Student: A lysine in a strand of the target, an archaeal PRC-barrel domain-containing protein, pairs its backbone with the CDR3 loop of this nanobody. What surrounds it?

The target is: MYKYSIAKQLASKRVITNRGDEVGKVLDILVDELSGTLEYLLVEIDIDSKVTRTLKLDQKNRIVKIPYSAVSAVSDVFIVDEKQIIIDNEELIQ

The starting nanobody is: QVQLVESGGGLVQPGGSLRLSCAASGFTVSDFLMTWVRQAPGKGPEWIADIVLGYTIDRDDSTKGRFTISRDNAKNTLYLQMTSLKPEDTALYYCTAVEVLVIGQPPSLEYRGPGTQVTVSS

Structure prediction before any mutation:
Amino acid sequence: MYKYSIAKQLASKRVITNRGDEVGKVLDILVDELSGTLEYLLVEIDIDSKVTRTLKLDQKNRIVKIPYSAVSAVSDVFIVDEKQIIIDNEELIQ
Amino acid sequence: QVQLVESGGGLVQPGGSLRLSCAASGFTVSDFLMTWVRQAPGKGPEWIADIVLGYTIDRDDSTKGRFTISRDNAKNTLYLQMTSLKPEDTALYYCTAVEVLVIGQPPSLEYRGPGTQVTVSS
């Protein structure tokens, strides 16, 4: 069984958390030129999602980078580890 | 030093067209999330469209299909092509630039130009 996908197919997938909460959809995948490793998902955020409210994202943060290290699984969607994308309360306290 | 300078605004009749330019210096536009925003007197900002890498996102249903964001990397310049202009399009138009937020890291600074006035009137 092959464990690879065409990069274009990966860039069309939705992003959800490991608890099933919607995050957004992938616009592209950013690769480090030197190592060839996947560094980031470029994601258009679902402005109405629970994740958007938890992260306090606003209109100017509709497109974000999610570190690829936060991806825990890939199937019909990207599954990201919520603990790796939610900023702890000390960083969010204004 | 970072600078954004908009141009191309002016007075235009309803149904007319304009192309706005946003010339950037001190950074490379292709490395940033670039946005056109407009603001009319007494109203909040309205996000029109974004461009990042090769992707464009239309943010405002009222301008979708009439306004097109684009970028010329060789000239380090962002554009907004406006067609079928209406009186309600009258506003100050400005561009913004921000490094794309990396989730889990602090946000970066947003740069903004002074804007160019567009007035649509008979």
């Amino acid at each position: 069984m092959y464990k690879y996908s065409i990069a274009k197919q990966l860039a069309s997938k939705r992003v959800i958390t490991n608890r099933g909460d919607e995050v957004g959809k992938v616009l592209d995948i950013l690769v480090d030129e030197l190592s060839g490793t996947l560094e980031y998902l470029l994601v258009e955020i679902d402005i109405d999602s629970k994740v958007t409210r938890t992260l306090k994202l606003d209109q100017k943060n509709r497109i974000v980078k999610i570190p690829y290290s936060a991806v825990s699984a890939v199937s019909d969607v990207f599954i990201v580890d919520e603990k790796q994308i939610i900023i702890d309360n000390e960083e969010l306290i204004q | 030093q970072v600078q954004l300078v908009e141009s191309g605004g002016g007075l235009v009749q309803p149904g007319g067209s304009l192309r706005l330019s946003c010339a950037a210096s001190g950074f490379t536009v292709s490395d940033f999330l670039m946005t056109w925003v407009r603001q009319a007197p007494g109203k909040g900002p309205e996000w029109i469209a974004d461009i990042v890498l090769g992707y464009t996102i239309d943010r405002d249903d009222s301008t979708k299909g009439r306004f097109t964001i684009s970028r010329d990397n060789a000239k380090n310049t962002l554009y907004l092509q406006m067609t079928s202009l209406k009186p309600e399009d009258t506003a100050l138009y400005y561009c913004t630039a921000v490094e794309v937020l990396v989730i889990g890291q602090p946000p970066s600074l947003e740069y903004r130009g002074p804007g160019t006035q567009v007035t649509v009137s008979s």

Tutor: That is target Lys65, numbering each chain sequentially rather than by an antibody scheme. Binder Leu101 and Ile103 hydrogen-bond to its backbone, while CDR2 lies against target Leu27, Asp28 and Ile63. All the structures and outcomes here are predictions, with no measurements behind them. Each design is compared with the parent sequence, meaning the best one so far.

Student: Suppose I claim that G104M makes a better binder. Do you agree?

Tutor: I disagree; it is predicted to bind far worse. Gly104 in CDR3 only grazes target Ile85 and Ile87, and with methionine the binder has no reliable placement. There may be little room here, or the loop may need glycine's flexibility.

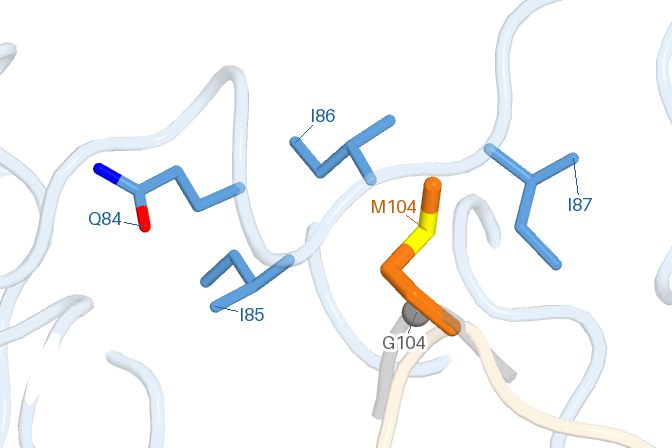
G104M is shown near target Ile85 and Ile87, with the old side chain gray, the new one orange and target residues blue. Throughout, dashed lines are the polar contacts of just the one model drawn; the text counts only contacts that most of the models share.

Student: Should I103L with G104V bind worse than the parent sequence?

Tutor: Yes, far worse in the prediction. Binder Ile103 nestles among target Leu55, Leu57, Val64, Ile66 and Ile85, and the variant has no dependable pose. Leucine is also hydrophobic but branches differently, and valine adds bulk next door. Either could upset the fit.

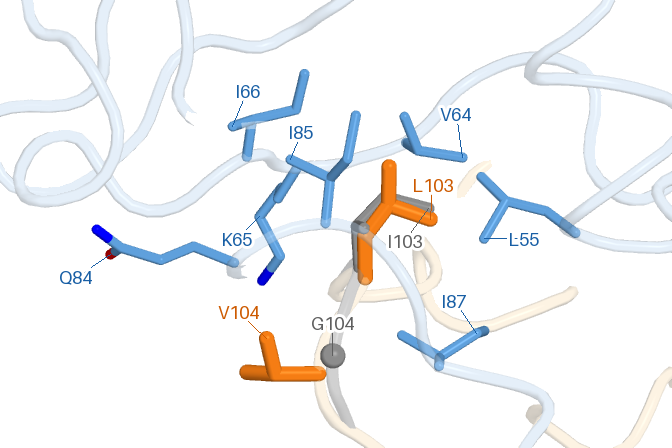
I103L and G104V appear with target Leu55, Val64, Ile66 and Ile85.

Student: Is V100I with V102M likely to harm binding?

Tutor: Yes, severe harm is predicted. In CDR3, Val100 rests on target Val64 and Lys65, and Val102 on Tyr40, Lys65 and Pro67. The variant cannot be placed with confidence. Valine suits extended strands, and larger side chains might disturb the backbone pairing, though neither mutation is isolated.

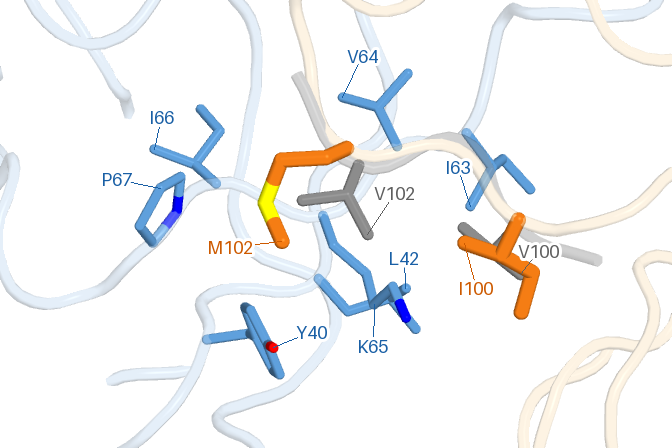
V100I and V102M are drawn with target Tyr40, Val64, Lys65 and Pro67.

Student: My claim is that V98R beats the parent sequence. Agree or disagree?

Tutor: Agree, it is predicted to bind better, and V98R is carried forward. Val98 in CDR3 has no lasting contact, whereas arginine reaches target Lys60 and hydrogen-bonds to Asn61. That reach apparently outweighs the nearby like charge and some lost contacts, including binder Leu33 against target Ile63.

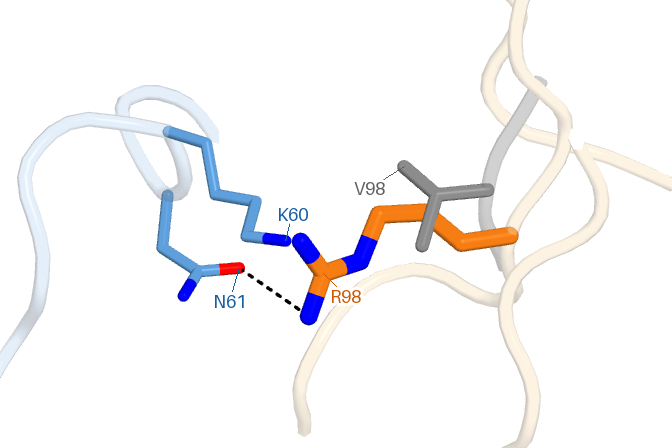
V98R is shown beside target Lys60 and Asn61.

Student: In deciding what to keep, should I expect D50T with Y55V to bind worse?

Tutor: Yes, it is modelled as worse. In CDR2, Tyr55 hydrogen-bonds to target Asp28 and the backbone of Leu27. Valine still touches Leu27 and Leu42 but cannot make those bonds, a plausible cost. Position 50 stays marginal, though binder Arg59 also lets go of target Gln59 and Arg62, so the cause is uncertain.

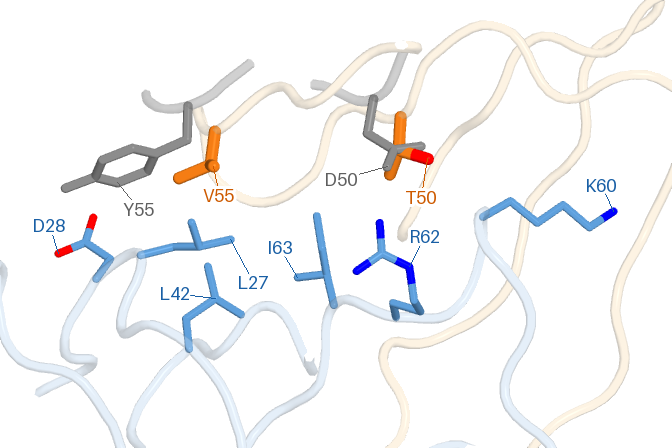
D50T and Y55V appear with target Leu27, Asp28, Leu42 and Ile63.

Student: Is G54E likely to be harmful?

Tutor: No, it is predicted to be neutral, and the parent sequence stays. Neither glycine nor glutamate at this CDR2 position keeps a steady contact with the target.

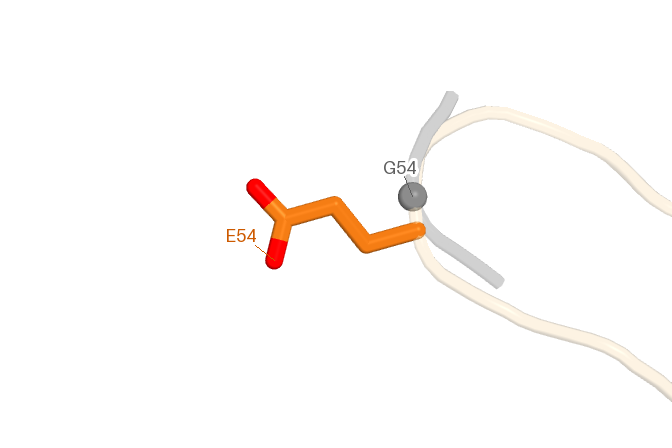
G54E is shown with no target residue close enough to draw.

Student: Say I claim that Y55V with I103D improves binding. Would you agree?

Tutor: No, predicted binding is far worse, with no trustworthy pose. Valine removes the hydrogen-bonding group of binder Tyr55, and aspartate puts a charge where Ile103 meets target Val64, Ile66 and Ile85. Burying an unpaired charge is costly, which may explain a larger drop than in the earlier Y55V design.

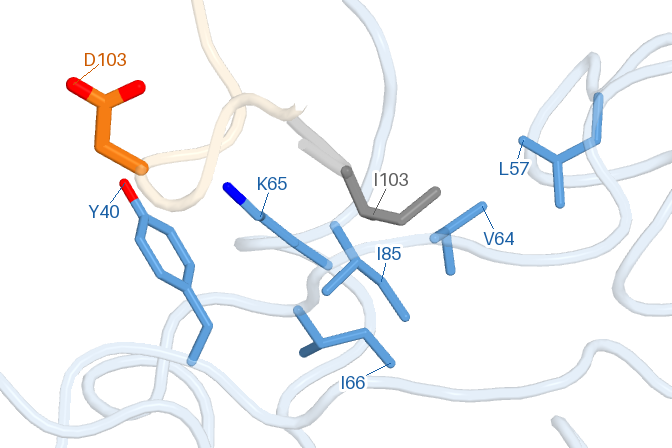
I103D is laid onto the earlier design's pose, near target Val64, Ile66 and Ile85.

Student: Would Y55M with I57W bind worse than the parent sequence?

Tutor: Yes, it is expected to be far worse. Met55 loses tyrosine's hydrogen bonds and only brushes that patch. Nearby in CDR2, Trp57 keeps isoleucine's contact with target Ile63 but trades Glu44 for Leu27, and binder Val52 comes off Ile63. Lost polar bonds and added bulk could both contribute.

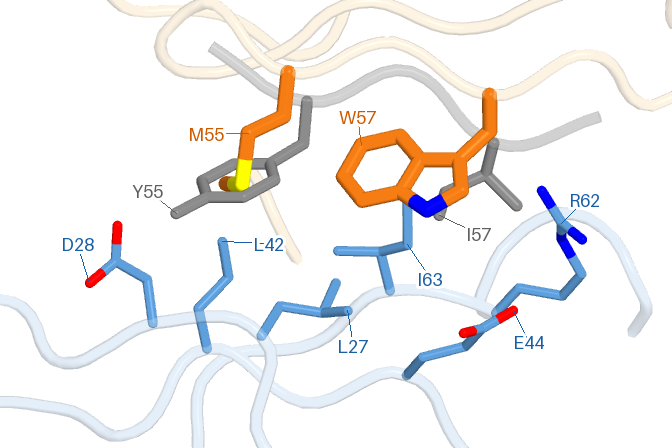
Y55M and I57W are drawn with target Leu27, Asp28, Glu44 and Ile63.

Student: Is Y55F with L109K likely to hurt?

Tutor: Yes, it is predicted to weaken binding. Phenylalanine keeps the packing against target Leu27, Asp28 and Leu42 but loses the hydrogen bonds. Position 109 in CDR3 has no steady contact either way, so the missing hydroxyl is the likelier cause, though it is not isolated.

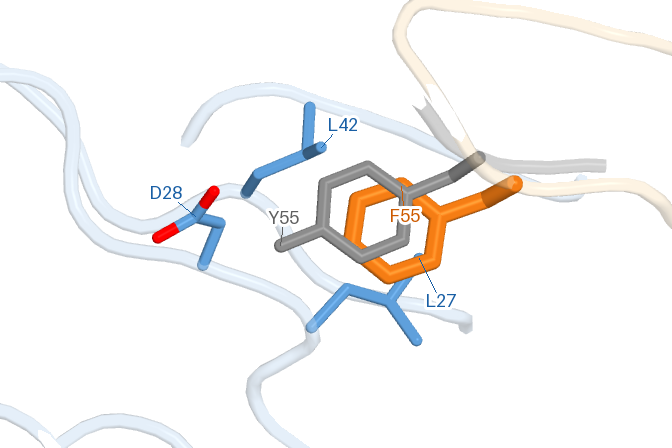
Y55F is shown against target Leu27, Asp28 and Leu42.

Student: I claim D50Y with Y55H is a better binder. Agree or disagree?

Tutor: Agree, computed binding improves, and both mutations join the parent sequence. Where Asp50 hardly reaches the target, Tyr50 lies against Gln59 and Arg62 and hydrogen-bonds to the Gln59 backbone. His55 gives up target Leu42 but preserves the bonds to Leu27 and Asp28. Together they seem to outweigh losses elsewhere, including binder Glu110's salt bridge to target Lys60.

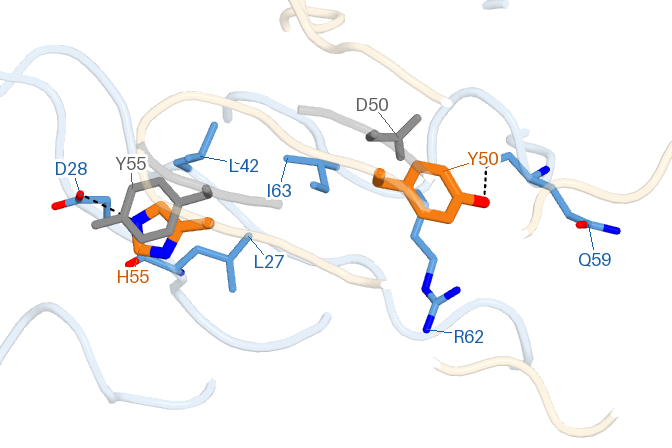
D50Y and Y55H appear with target Leu27, Asp28, Gln59 and Arg62.

Student: Should S30A bind worse than this parent sequence?

Tutor: No, it is predicted to be about the same and is not kept. Neither serine nor alanine at this CDR1 position steadily engages the target.

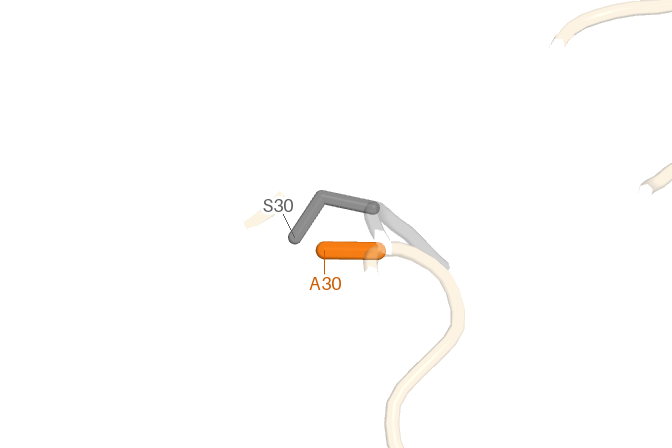
S30A is shown with no target residue near enough to include.

Student: Is R98K with I103M likely to be harmful?

Tutor: Yes, the prediction is weaker binding. Lys98 loses arginine's packing on target Lys60 and only skims Asn61. Met103 keeps the backbone pairing and adds target Leu55 and Ile66, but binder Trp47 and Tyr50 lose their bonds to Gln59. A looser hold on that target loop may outweigh the added packing.

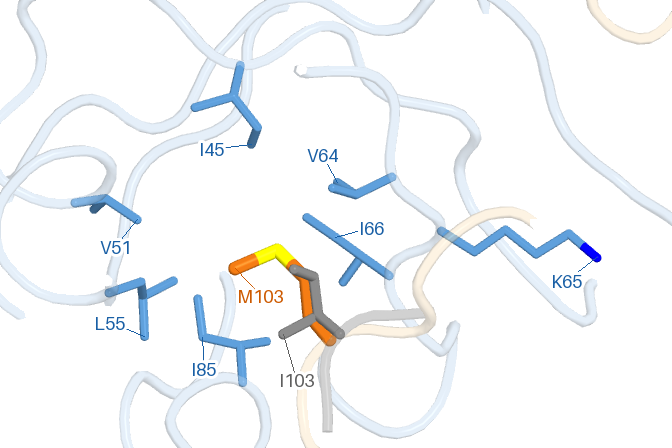
I103M is drawn among target Leu55, Val64, Ile66 and Ile85.

Student: Suppose I say G54E with S108G binds better. Do you agree?

Tutor: I agree, it is modelled as better, and both are carried forward. Neither position has a steady target contact before or after, so contacts do not explain it. G54E alone is neutral in an earlier parent sequence, which hints at Gly108 in CDR3 or at the combination.

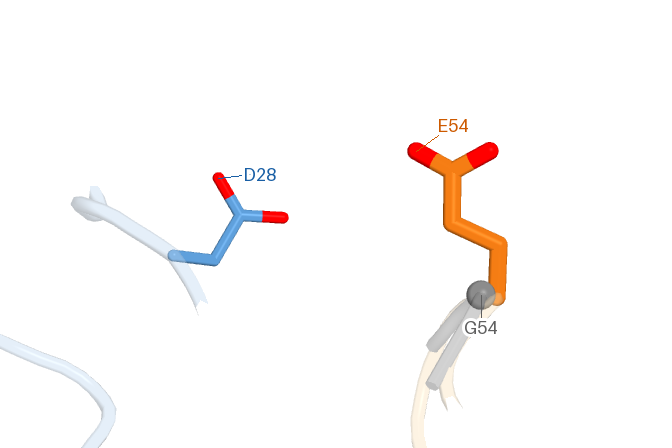
G54E is shown with target Asp28.

Student: Should I expect E110D to bind worse?

Tutor: No, predicted binding is about equal, and Glu110 stays. In this parent sequence, that CDR3 glutamate again forms a salt bridge with target Lys60. The shorter aspartate scarcely reaches it, suggesting that the bridge contributes little.

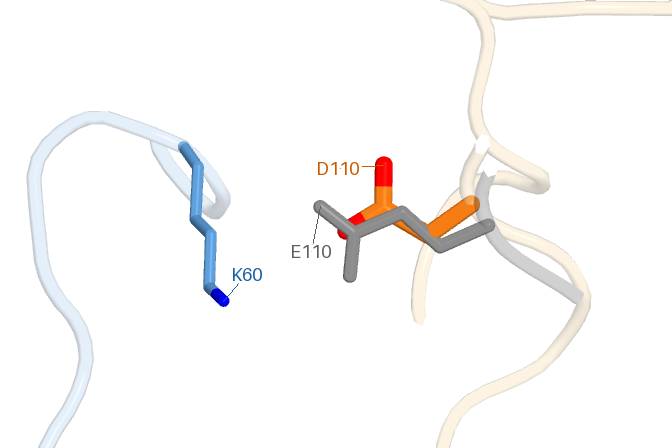
E110D is shown beside target Lys60.

Student: Is Y50L with I103W likely to damage binding?

Tutor: Yes, it is predicted to be harmful. Leu50 touches target Ile63 in place of tyrosine's contacts with Gln59 and Arg62. Trp103 keeps the backbone pairing and reaches further, to target Val23, Val51 and Val80, but leaves Val64. Either mutation could be responsible, and a wider hydrophobic contact is no guarantee of improvement.

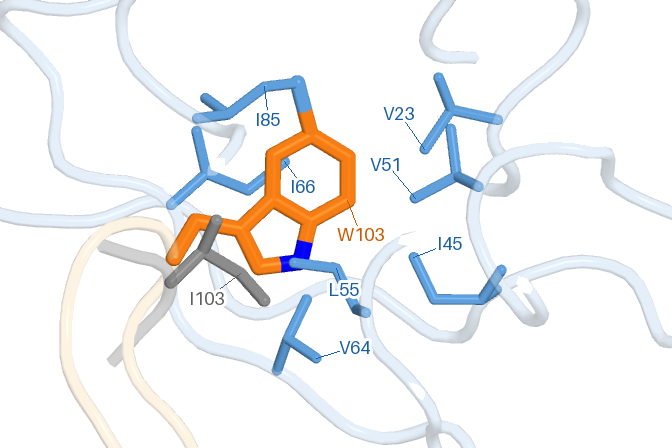
I103W is drawn among target Val23, Val51, Leu55, Ile66 and Ile85.

Student: My claim is that L33R improves on the parent sequence. Agree or disagree?

Tutor: Disagree; it is computed to bind far worse. Leu33 in CDR1 sits on target Ile63. Arginine instead hydrogen-bonds to Asn61 and the Lys60 backbone, while binder Trp47 loses target Gln59. The new bonds probably fail to repay the lost packing.

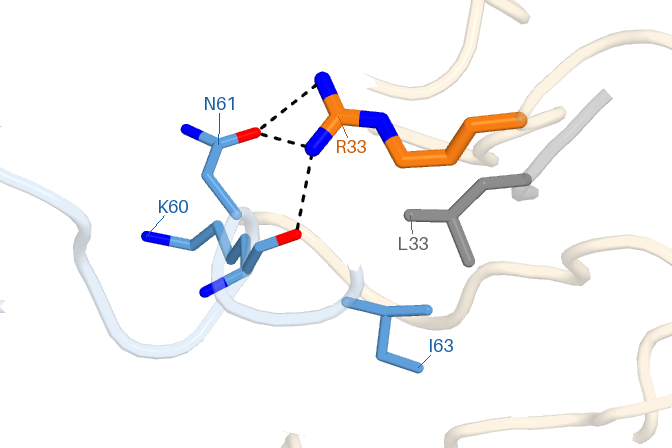
L33R appears with target Lys60, Asn61 and Ile63.

Student: Would R59S with V100L bind worse?

Tutor: No, about the same is expected, so the parent sequence stands. In CDR2, serine gives up Arg59's salt bridge to target Glu44 but also removes a positive charge near Arg62. Binder Leu100 keeps target Lys65 and exchanges Val64 for Leu42 and Ile63. These effects may each be small, or they may cancel.

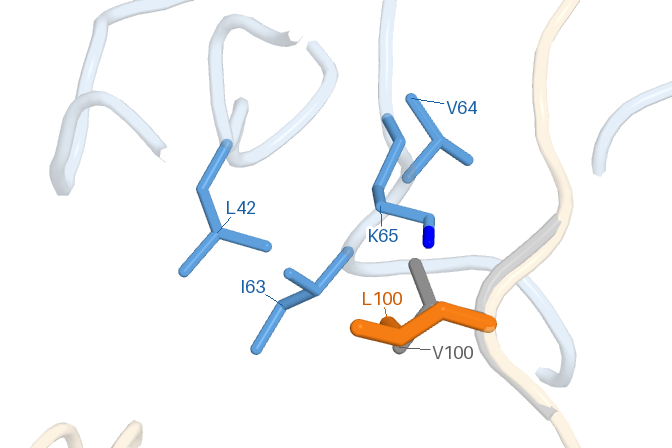
V100L is shown with target Leu42, Ile63, Val64 and Lys65.

Student: Is H55I with V100L likely to be harmful?

Tutor: Yes, predicted binding is worse. Ile55 touches target Leu27 but loses histidine's hydrogen bonds and its contact with Asp28. Leu100 makes the same contacts as in the previous, neutral design, so suspicion falls on position 55.

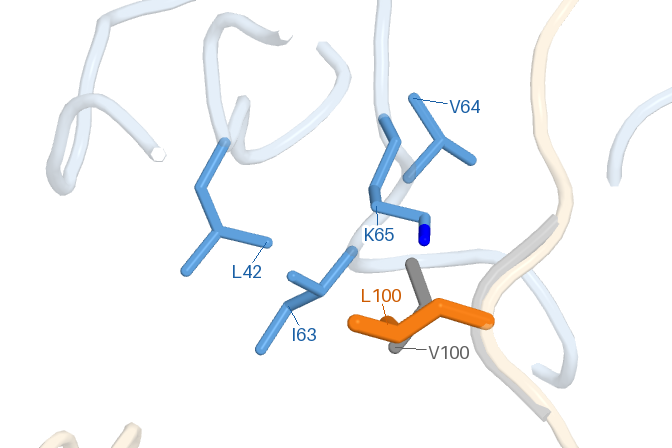
V100L is drawn in this design beside target Leu42, Ile63, Val64 and Lys65.

Student: Which design comes out best overall?

Tutor: The one carrying D50Y, G54E, Y55H, V98R and S108G. It is predicted to bind far better than the start, with moderate confidence in its modelled interface.

Its sequence is: QVQLVESGGGLVQPGGSLRLSCAASGFTVSDFLMTWVRQAPGKGPEWIAYIVLEHTIDRDDSTKGRFTISRDNAKNTLYLQMTSLKPEDTALYYCTAREVLVIGQPPGLEYRGPGTQVTVSS

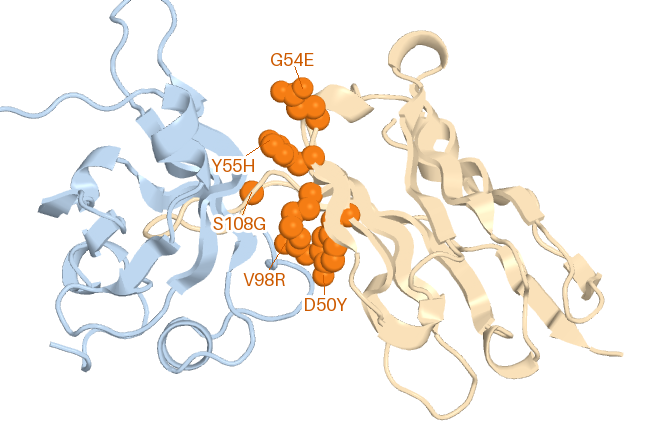
The whole final complex shows the target in pale blue and the binder in pale orange, with side chains that differ from the start as orange spheres.

Student: So what does this target want from a binder?

Tutor: The predictions favor a CDR3 that pairs with the target's Lys65 backbone through Leu101 and Ile103, with compact hydrophobic side chains along that stretch. That means valine or perhaps leucine at 100, valine at 102 and isoleucine at 103, followed by glycine. They also favor nonpolar cover for target Ile63 from binder Leu33, Val52 and Ile57.

Around that core, they favor a hydrogen-bonding ring, histidine or tyrosine, at binder position 55, facing target Leu27 and Asp28. Every design without one fares worse, though each carries another mutation too. The target loop from Gln59 to Arg62 seems to suit long side chains that both pack and hydrogen-bond, as binder Tyr50 and Arg98 do, while the salt bridges look less important.

The predictions argue against bulk at binder position 104 and arginine at 33. On the less direct evidence of paired mutations, they also discourage a charge at 103 and a purely nonpolar side chain at 55.